# Nanobody replacements against a bacterial SDR family oxidoreductase

The target was a bacterial SDR family oxidoreductase: MCTYVHSGPSSEENGCDSGRDYRLTKGLATELAEYGVRVNAVAPGIIETPLTAPITGNPEWNRAYAERTALGRWAHADEMAGPIVFLASDASSYLTATVIHVDAGWTAIDGRYRPPVA

The starting nanobody, numbered sequentially along its chain: QVQLVESGGGSVQAGGSLRLSCAASGSLSSLHWLAWFRQAPGKGREGVAVIHNGPLLFDAVKGRFTISQDNAKNTLYLQMNSLKPEDTAMYYCAADDSPEPHLYHVFGIGYDYWGQGTQVTVSS

Predicted structure:
């Protein structure tokens, strides 16, 4: 868990997005392994979609979010297809109980995004 | 623990102006997300304006509304000009102290602090 961003202390929402989602994935993977079922998760970063258009349509906000990633850009939605197909295929036969971050290094960046200062 | 109290709502004719205020019980400068959301009857809650380092105005209000803050008075403002009947809604002030640029905050999810809302009614 040292490798992912802490989502905050809320047990109702933010806990599910960080600690509890990870625990649910591990719990289901453990319970279903005896049936030959693998359970993994994909954690996407920032993706260009109609839903995110309010952000990408503002040049300053678009740049600020892109710069928060190591790759310096937003993902296209179809860039999630490869990781998902990999996890669904026999190429990932020894993977279970893990969360794969497809986020252009979002969780690895320390200090690149700076909060507002007074 | 921060408390947010909205004021300044009311009724106005189309083309008019209103200024909403959101008074915070704590230091506004320590809150990294400040925002206004609105909800019309029978519709979902939608974003109006967000501040996280800089302002973001949603398309429906861009060019007509301005979001700003006064840290000395611990107050968040929404200046609403050229009001339209479509702007009729309950307006909510929201804030969060996470420094991270969470996408869900832009859309009103995950804010720790909310006001109770102030009604804005725009008649044609």
């Amino acid at each position: 868990m040292c490798t992912y961003v802490h989502s905050g202390p809320s047990s109702e929402e933010n806990g599910c997005d960080s600690g509890r989602d990870y625990r649910l994935t591990k719990g289901l993977a453990t319970e279903l392994a005896e049936y030959g079922v693998r359970v993994n998760a994909v954690a996407p970063g920032i993706i260009e979609t109609p839903l995110t258009a309010p952000i990408t349509g503002n040049p300053e906000w678009n740049r600020a979010y892109a710069e928060r990633t190591a790759l310096g850009r937003w993902a296209h939605a179809d860039e999630m297809a490869g990781p998902i197909v990999f996890l669904a295929s026999d190429a990932s036969s020894y993977l279970t109980a893990t969360v794969i971050h497809v986020d252009a290094g979002w969780t690895a960046i320390d200090g690149r995004y700076r909060p507002p200062v007074a | 623990q921060v408390q947010l109290v909205e004021s300044g709502g009311g009724s106005v004719q189309a083309g008019g102006s209103l200024r909403l205020s959101c008074a915070a019980s704590g230091s506004l400068s320590s809150l990294h997300w400040l925002a206004w959301f609105r909800q019309a009857p029978g519709k979902g809650r939608e974003g109006v304006a967000v501040i996280h380092n800089g302002p973001l105005l949603f398309d429906a209000v861009k060019g007509r509304f301005t979001i700003s803050q006064d840290n000395a008075k611990n107050t968040l403002y929404l200046q609403m000009n050229s009001l339209k009947p479509e702007d009729t809604a309950m307006y909510y002030c929201a804030a969060d102290d996470s420094p991270e640029p969470h996408l869900y905050h832009v859309f009103g999810i995950g804010y720790d602090y909310w006001g109770q809302g102030t009604q804005v009614t725009v008649s044609s």

Nothing was measured at the bench; all structures and binding effects here were computed.

## Pro55 to Gly

The binder's Pro55, in CDR2, made a backbone hydrogen bond to target Trp61. In the prediction, Pro55 to Gly appeared detrimental to binding. The mutant could not be placed reliably on the target. Glycine keeps the backbone carbonyl but lacks proline's ring, so the loop may have become too flexible to present that bond.

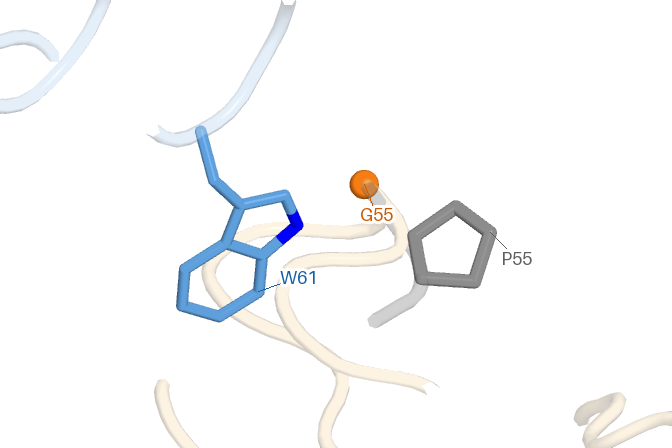
Pro55 to Gly overlaid on the earlier pose near target Trp61, with the old side chain gray, the new one orange and target residues blue. Only one of the repeated predictions is pictured each time, with dashes for its possible hydrogen bonds; the description keeps to bonds found in a majority of the models.

## Leu103 to Phe

Leu103, in the binder's CDR3, sat against target Ile46, Ile55 and Tyr65. The computed call for Leu103 to Phe was that binding went down. No trustworthy binding mode emerged. Both residues are hydrophobic, so shape was the likelier problem: a broad, rigid ring may not fit where leucine did.

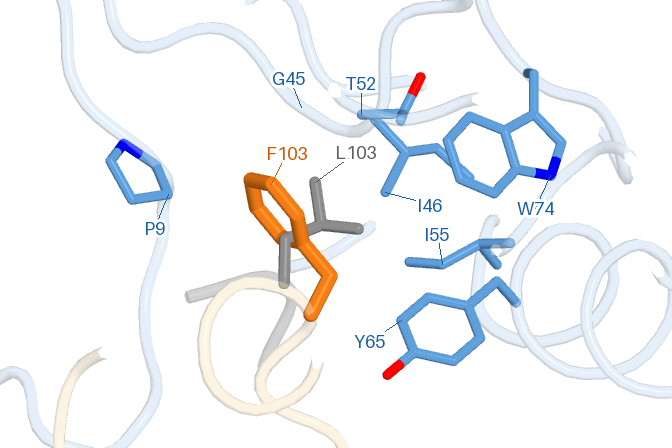
Leu103 to Phe with target Ile46, Ile55, Tyr65 and Trp74.

## Pro101 to Val

CDR3's Pro101 touched target Tyr65, Arg68, Trp106 and Tyr113, and its backbone hydrogen-bonded to Tyr65. As for Pro101 to Val, the binder ended up with weaker predicted binding. Its position on the target was uncertain. Valine branches right beside the backbone, which may have suited this bend of the loop poorly.

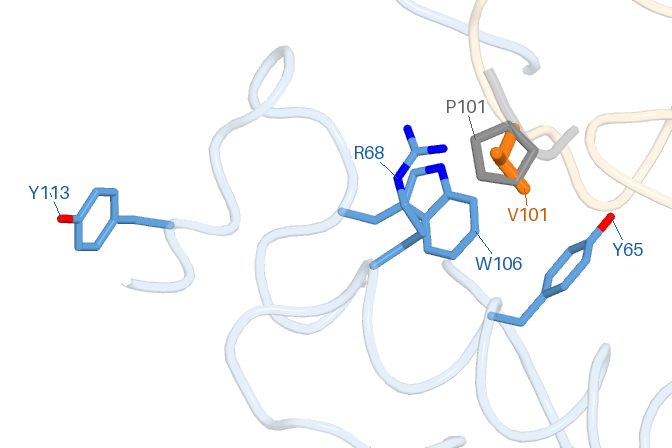
Pro101 to Val with target Tyr65, Arg68, Trp106 and Tyr113.

## Leu103 to Ser

This mutant swapped the binder leucine lying against target Ile46, Ile55 and Tyr65 for serine. The replacement seemed to hurt modelled binding, and no dependable complex was found. A small polar side chain would probably leave that greasy patch uncovered. Taken with the phenylalanine result, this suggested that the site needed both hydrophobicity and the right shape.

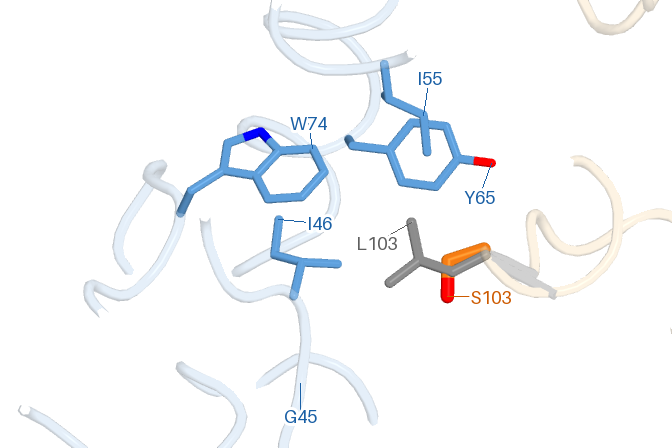
Leu103 to Ser overlaid on the earlier pose near target Ile46, Ile55 and Tyr65.

## His52 to Tyr

His52, in the binder's CDR2, contacted target Trp61 and Tyr113 and hydrogen-bonded to the latter. The tyrosine mutant's predicted grip was looser than before. With its placement unresolved, the cause was unclear, though tyrosine's hydroxyl sits farther out than histidine's nitrogens and may have lacked a partner.

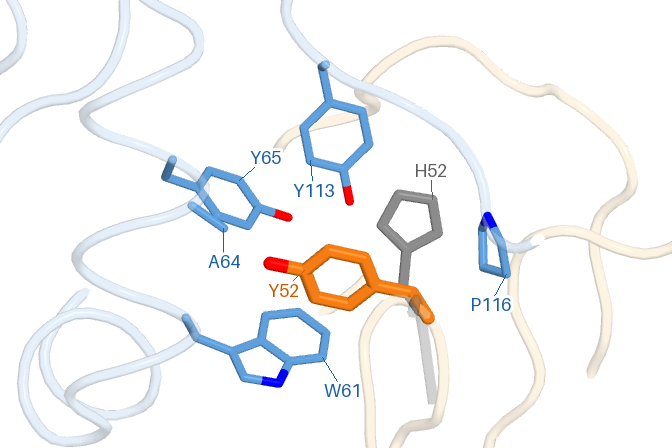
His52 to Tyr overlaid on the earlier pose near target Trp61, Tyr65 and Tyr113.

## Pro55 to Leu

Here leucine replaced the CDR2 proline whose backbone bonded to target Trp61. Pro55 to Leu appeared unfavorable for computed binding, and the mutant did not dock convincingly. Since both removing and adding bulk had cost something, the proline's restraint on the backbone looked more important than its size.

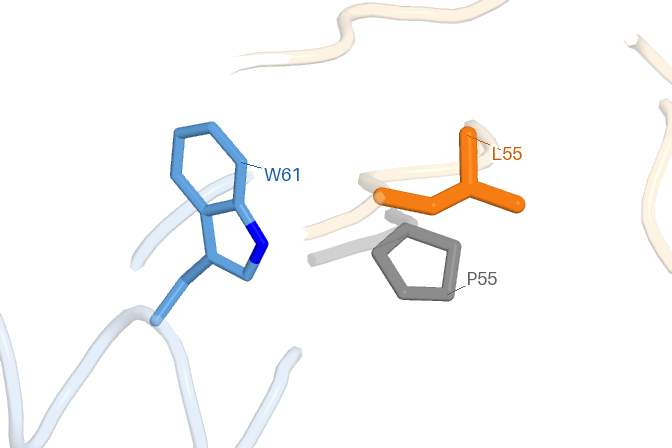
Pro55 to Leu with target Trp61.

## Phe58 to Leu

The binder's Phe58, in CDR2, rested on Pro54 in a target helix. For Phe58 to Leu, the prediction was that binding fell. No reliable arrangement came out. Aromatic faces stack well against proline rings, and leucine probably could not supply the same flat surface. The starting design remained the running best.

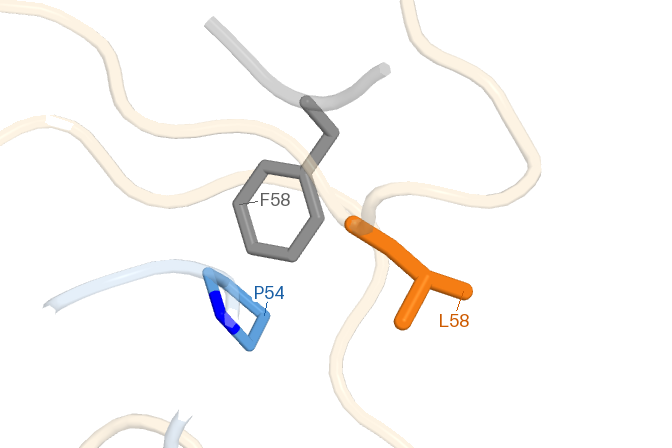
Phe58 to Leu with target Pro54.

## His52 to Trp and Gly54 to Ile

Both replacements were in CDR2. His52 had touched target Trp61 and Tyr113, hydrogen-bonding to Tyr113, while Gly54 had offered a backbone hydrogen bond to Trp61. With the pair, the binder ended up binding better in the model and became the running best.

Trp52 gave up Tyr113 but lay against target Trp61, Tyr65, Arg114, Pro115 and Pro116. Ile54 kept the backbone bond and added packing with target Glu60, Trp61, Pro116 and Val117. Elsewhere, binder Asn53 hydrogen-bonded to the backbone of target Pro116, Leu56 reached target Pro54, and Glu100 met target Tyr113, although Pro101 lost its bond to target Tyr65.

The larger side chains probably buried nonpolar surface between the target's Trp61 helix and its proline-rich tail. Neither was tried alone, so the credit belonged to the pair.

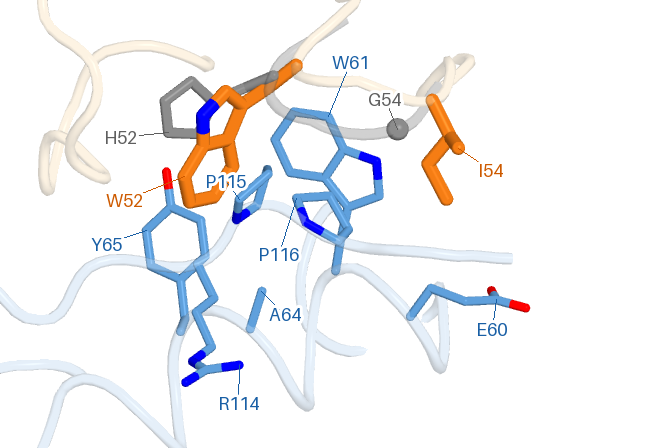
His52 to Trp and Gly54 to Ile with target Glu60, Trp61, Tyr65, Arg114, Pro115 and Pro116.

## Ile54 to Val and Leu56 to Phe

In the running best, CDR2's Ile54 touched target Glu60, Trp61, Pro116 and Val117 and kept its backbone bond to Trp61. Leu56 lay against target Pro54, Asn58 and Trp61. Together, the replacements seemed to hurt predicted binding badly, leaving no credible complex. Valine may have underfilled one site or phenylalanine crowded the other; this mutant could not separate the two.

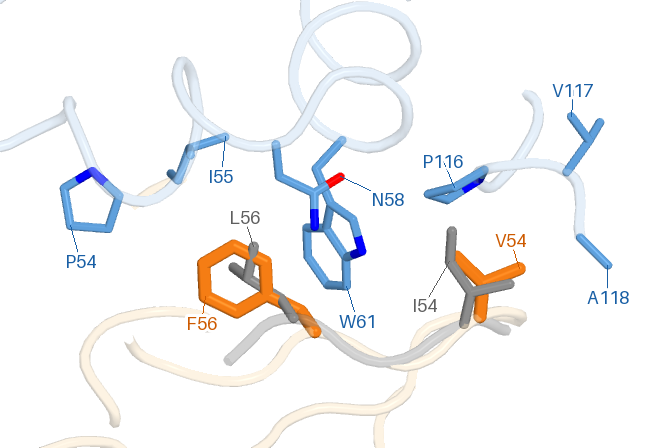
Ile54 to Val and Leu56 to Phe with target Pro54, Asn58, Trp61, Pro116 and Val117.

## Pro55 to Gln

By now the binder's Pro55 only grazed target Asn58 and Trp61. The glutamine mutant's modelled hold on the target was looser than that of the running best. Gln55 brushed the same residues just as lightly, so contacts did not explain the drop. Like the glycine and leucine results, it fitted a role for proline in shaping CDR2.

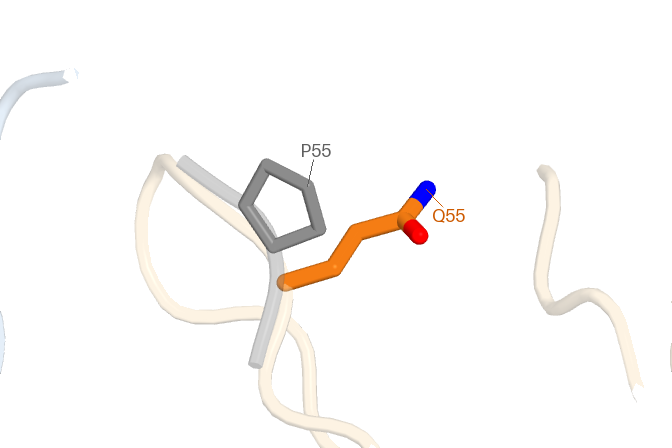
Pro55 to Gln, with no target residue close enough to be drawn.

## Leu56 to Ile

CDR2's Leu56 nestled against target Pro54, Asn58 and Trp61. Leu56 to Ile appeared severely detrimental to predicted binding, and the mutant had no well-defined position. The two residues are isomers, so moving the branch toward the backbone probably spoiled the fit or the loop's shape. This also made Phe56 a plausible suspect in the earlier pair, without proving it.

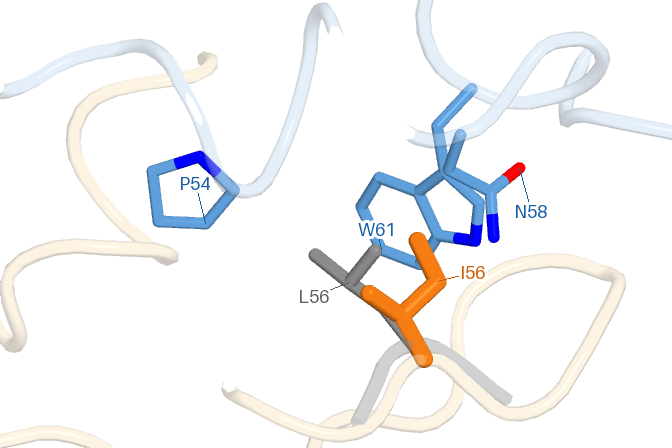
Leu56 to Ile overlaid on the earlier pose near target Pro54, Asn58 and Trp61.

## Tyr104 to Arg

Tyr104, in the binder's CDR3, leaned on Pro9 and Cys16 near the target's N-terminus. The computed call for Tyr104 to Arg was that binding went up, and the replacement joined the running best.

Arg104 itself only skimmed target Glu13 and Gly15. The rest of CDR3 shifted: Leu103 and Phe107 gained contact with target Ile55, while Glu100 left target Tyr113, Pro101 left target Arg68, and His102 lost a backbone bond to target Tyr65. A positive charge may have suited the acidic stretch around Glu13, but no salt bridge appeared, and the contacts did not clearly account for the gain.

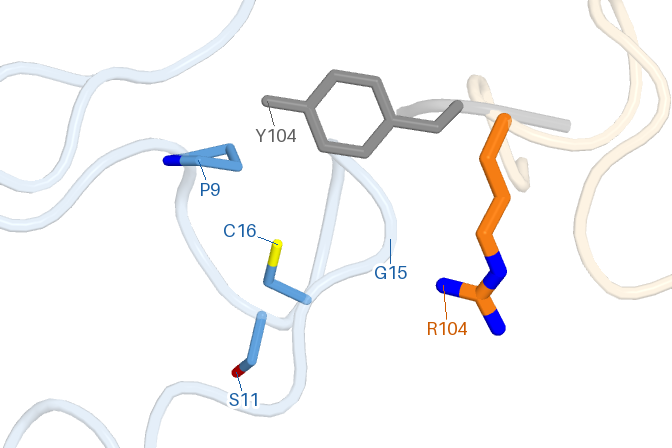
Tyr104 to Arg with target Pro9, Ser11, Gly15 and Cys16.

## Asn53 to Asp and Ile54 to Pro

In CDR2, Asn53 touched target Pro115 and hydrogen-bonded to the backbone of Pro116. Ile54 contacted target Glu60, Trp61, Pro116 and Val117, with a backbone bond to Trp61. With both replaced, the binder ended up binding far worse in the prediction and could not be positioned with any certainty.

Aspartate lacks asparagine's side-chain hydrogen-bond donor. Proline removes a backbone NH and, next to binder Pro55, would tightly constrain the turn. Either change, or both, could have been responsible.

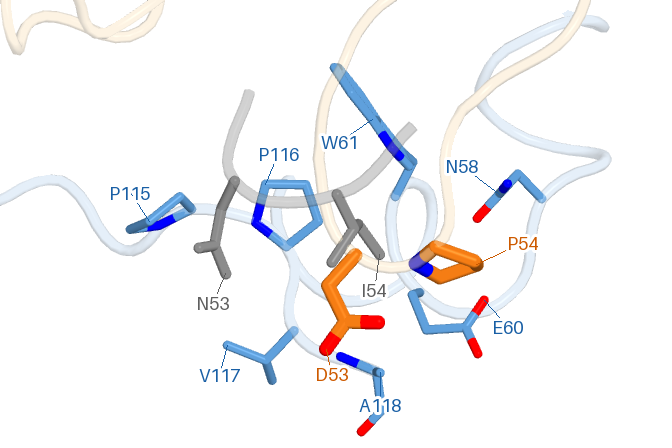
Asn53 to Asp and Ile54 to Pro overlaid on the earlier pose near target Glu60, Trp61, Pro115, Pro116 and Val117.

## Pro101 to Leu

At this stage CDR3's Pro101 contacted target Trp106 and Tyr113. Pro101 to Leu seemed to help modelled binding and was carried into the running best.

Leu101 reached target Ala64, Tyr65 and Pro116 instead. Binder Pro99 settled against target Arg112 and made a backbone-to-backbone hydrogen bond with Tyr113, and Glu100 gained a salt bridge to target Arg68. In exchange, binder Trp52 lost target Tyr65, Leu103 lost Ile55, and Val106 lost Trp61.

Leucine probably bridged the helix and the tail while letting CDR3 resettle. It reaches farther than valine and branches farther from the backbone, which could explain their different outcomes, although valine had been tried in the starting design.

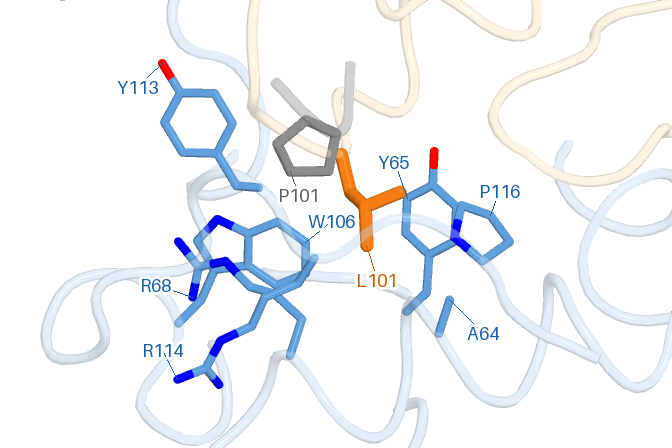
Pro101 to Leu with target Ala64, Tyr65, Trp106, Tyr113 and Pro116.

## Leu103 to Asp

The binder's Leu103 now lay among target Glu12, Ile46, Tyr65 and Trp74. The aspartate mutant's predicted grip was far looser than before, with no believable binding mode. Putting a carboxylate into a mostly hydrophobic site beside a glutamate would likely cost both desolvation and charge repulsion.

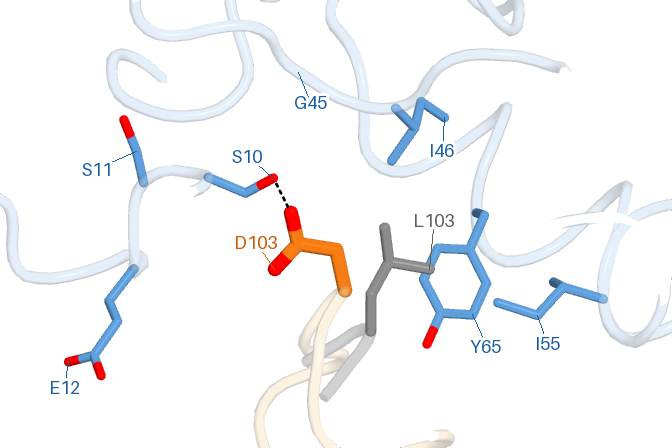
Leu103 to Asp with target Glu12, Ile46, Ile55 and Tyr65.

## Glu100 to Asp

CDR3's Glu100 formed a salt bridge with target Arg68, touched Gly111 and Arg112, and hydrogen-bonded to the Arg112 backbone, but sat near the like-charged Asp110. Glu100 to Asp appeared inconsequential for predicted binding, so the running best kept glutamate.

Asp100 retained the salt bridge and the Gly111 contact, losing Arg112 but also the close approach to Asp110. Binder Leu103 traded target Ile46 and Trp74 for Ile55. The gains and losses may simply have cancelled.

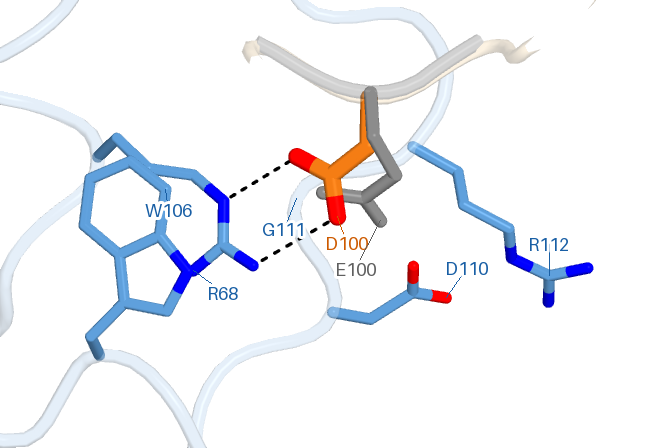
Glu100 to Asp with target Arg68, Asp110, Gly111 and Arg112.

## The resulting design and what the target wanted

The best design overall carried His52 to Trp, Gly54 to Ile, Pro101 to Leu and Tyr104 to Arg: QVQLVESGGGSVQAGGSLRLSCAASGSLSSLHWLAWFRQAPGKGREGVAVIWNIPLLFDAVKGRFTISQDNAKNTLYLQMNSLKPEDTAMYYCAADDSPELHLRHVFGIGYDYWGQGTQVTVSS

Its predicted binding was far better than the starting design's, though the modelled interface was only moderately certain.

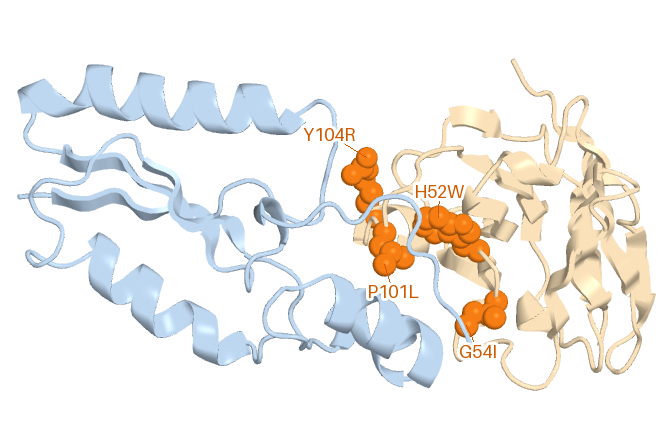
The whole final complex, with the target pale blue, the binder pale orange and side chains that differ from the start as orange spheres.

The predictions favored hydrophobic coverage of target Trp61 and the Pro115 to Val117 tail. Binder Trp33, Val50, Ile54 and Leu56 surrounded Trp61, while Trp52 and Ile54, introduced as a pair, reached the tail, and Asn53 hydrogen-bonded to its backbone. CDR2 also did best with proline at 55, apparently for loop shape, leucine at 56, and an aromatic ring at 58 against target Pro54.

In CDR3, they favored leucine at 101 against target Ala64, Tyr65 and Pro116, and leucine at 103 among target Ile46, Tyr65 and Trp74. Either acidic residue served at 100 opposite target Arg68, and arginine was preferred to tyrosine at 104 for less clear reasons.

The replacements to avoid, by these predictions, were glycine, leucine or glutamine at 55, isoleucine at 56, leucine at 58, and phenylalanine, serine or aspartate at 103. Tyrosine at 52 and valine at 101 fared poorly in the starting design, as did the later pairs Val54 with Phe56 and Asp53 with Pro54. Hydrophobicity alone was not enough: the modelled interface also depended on each side chain's length and branching.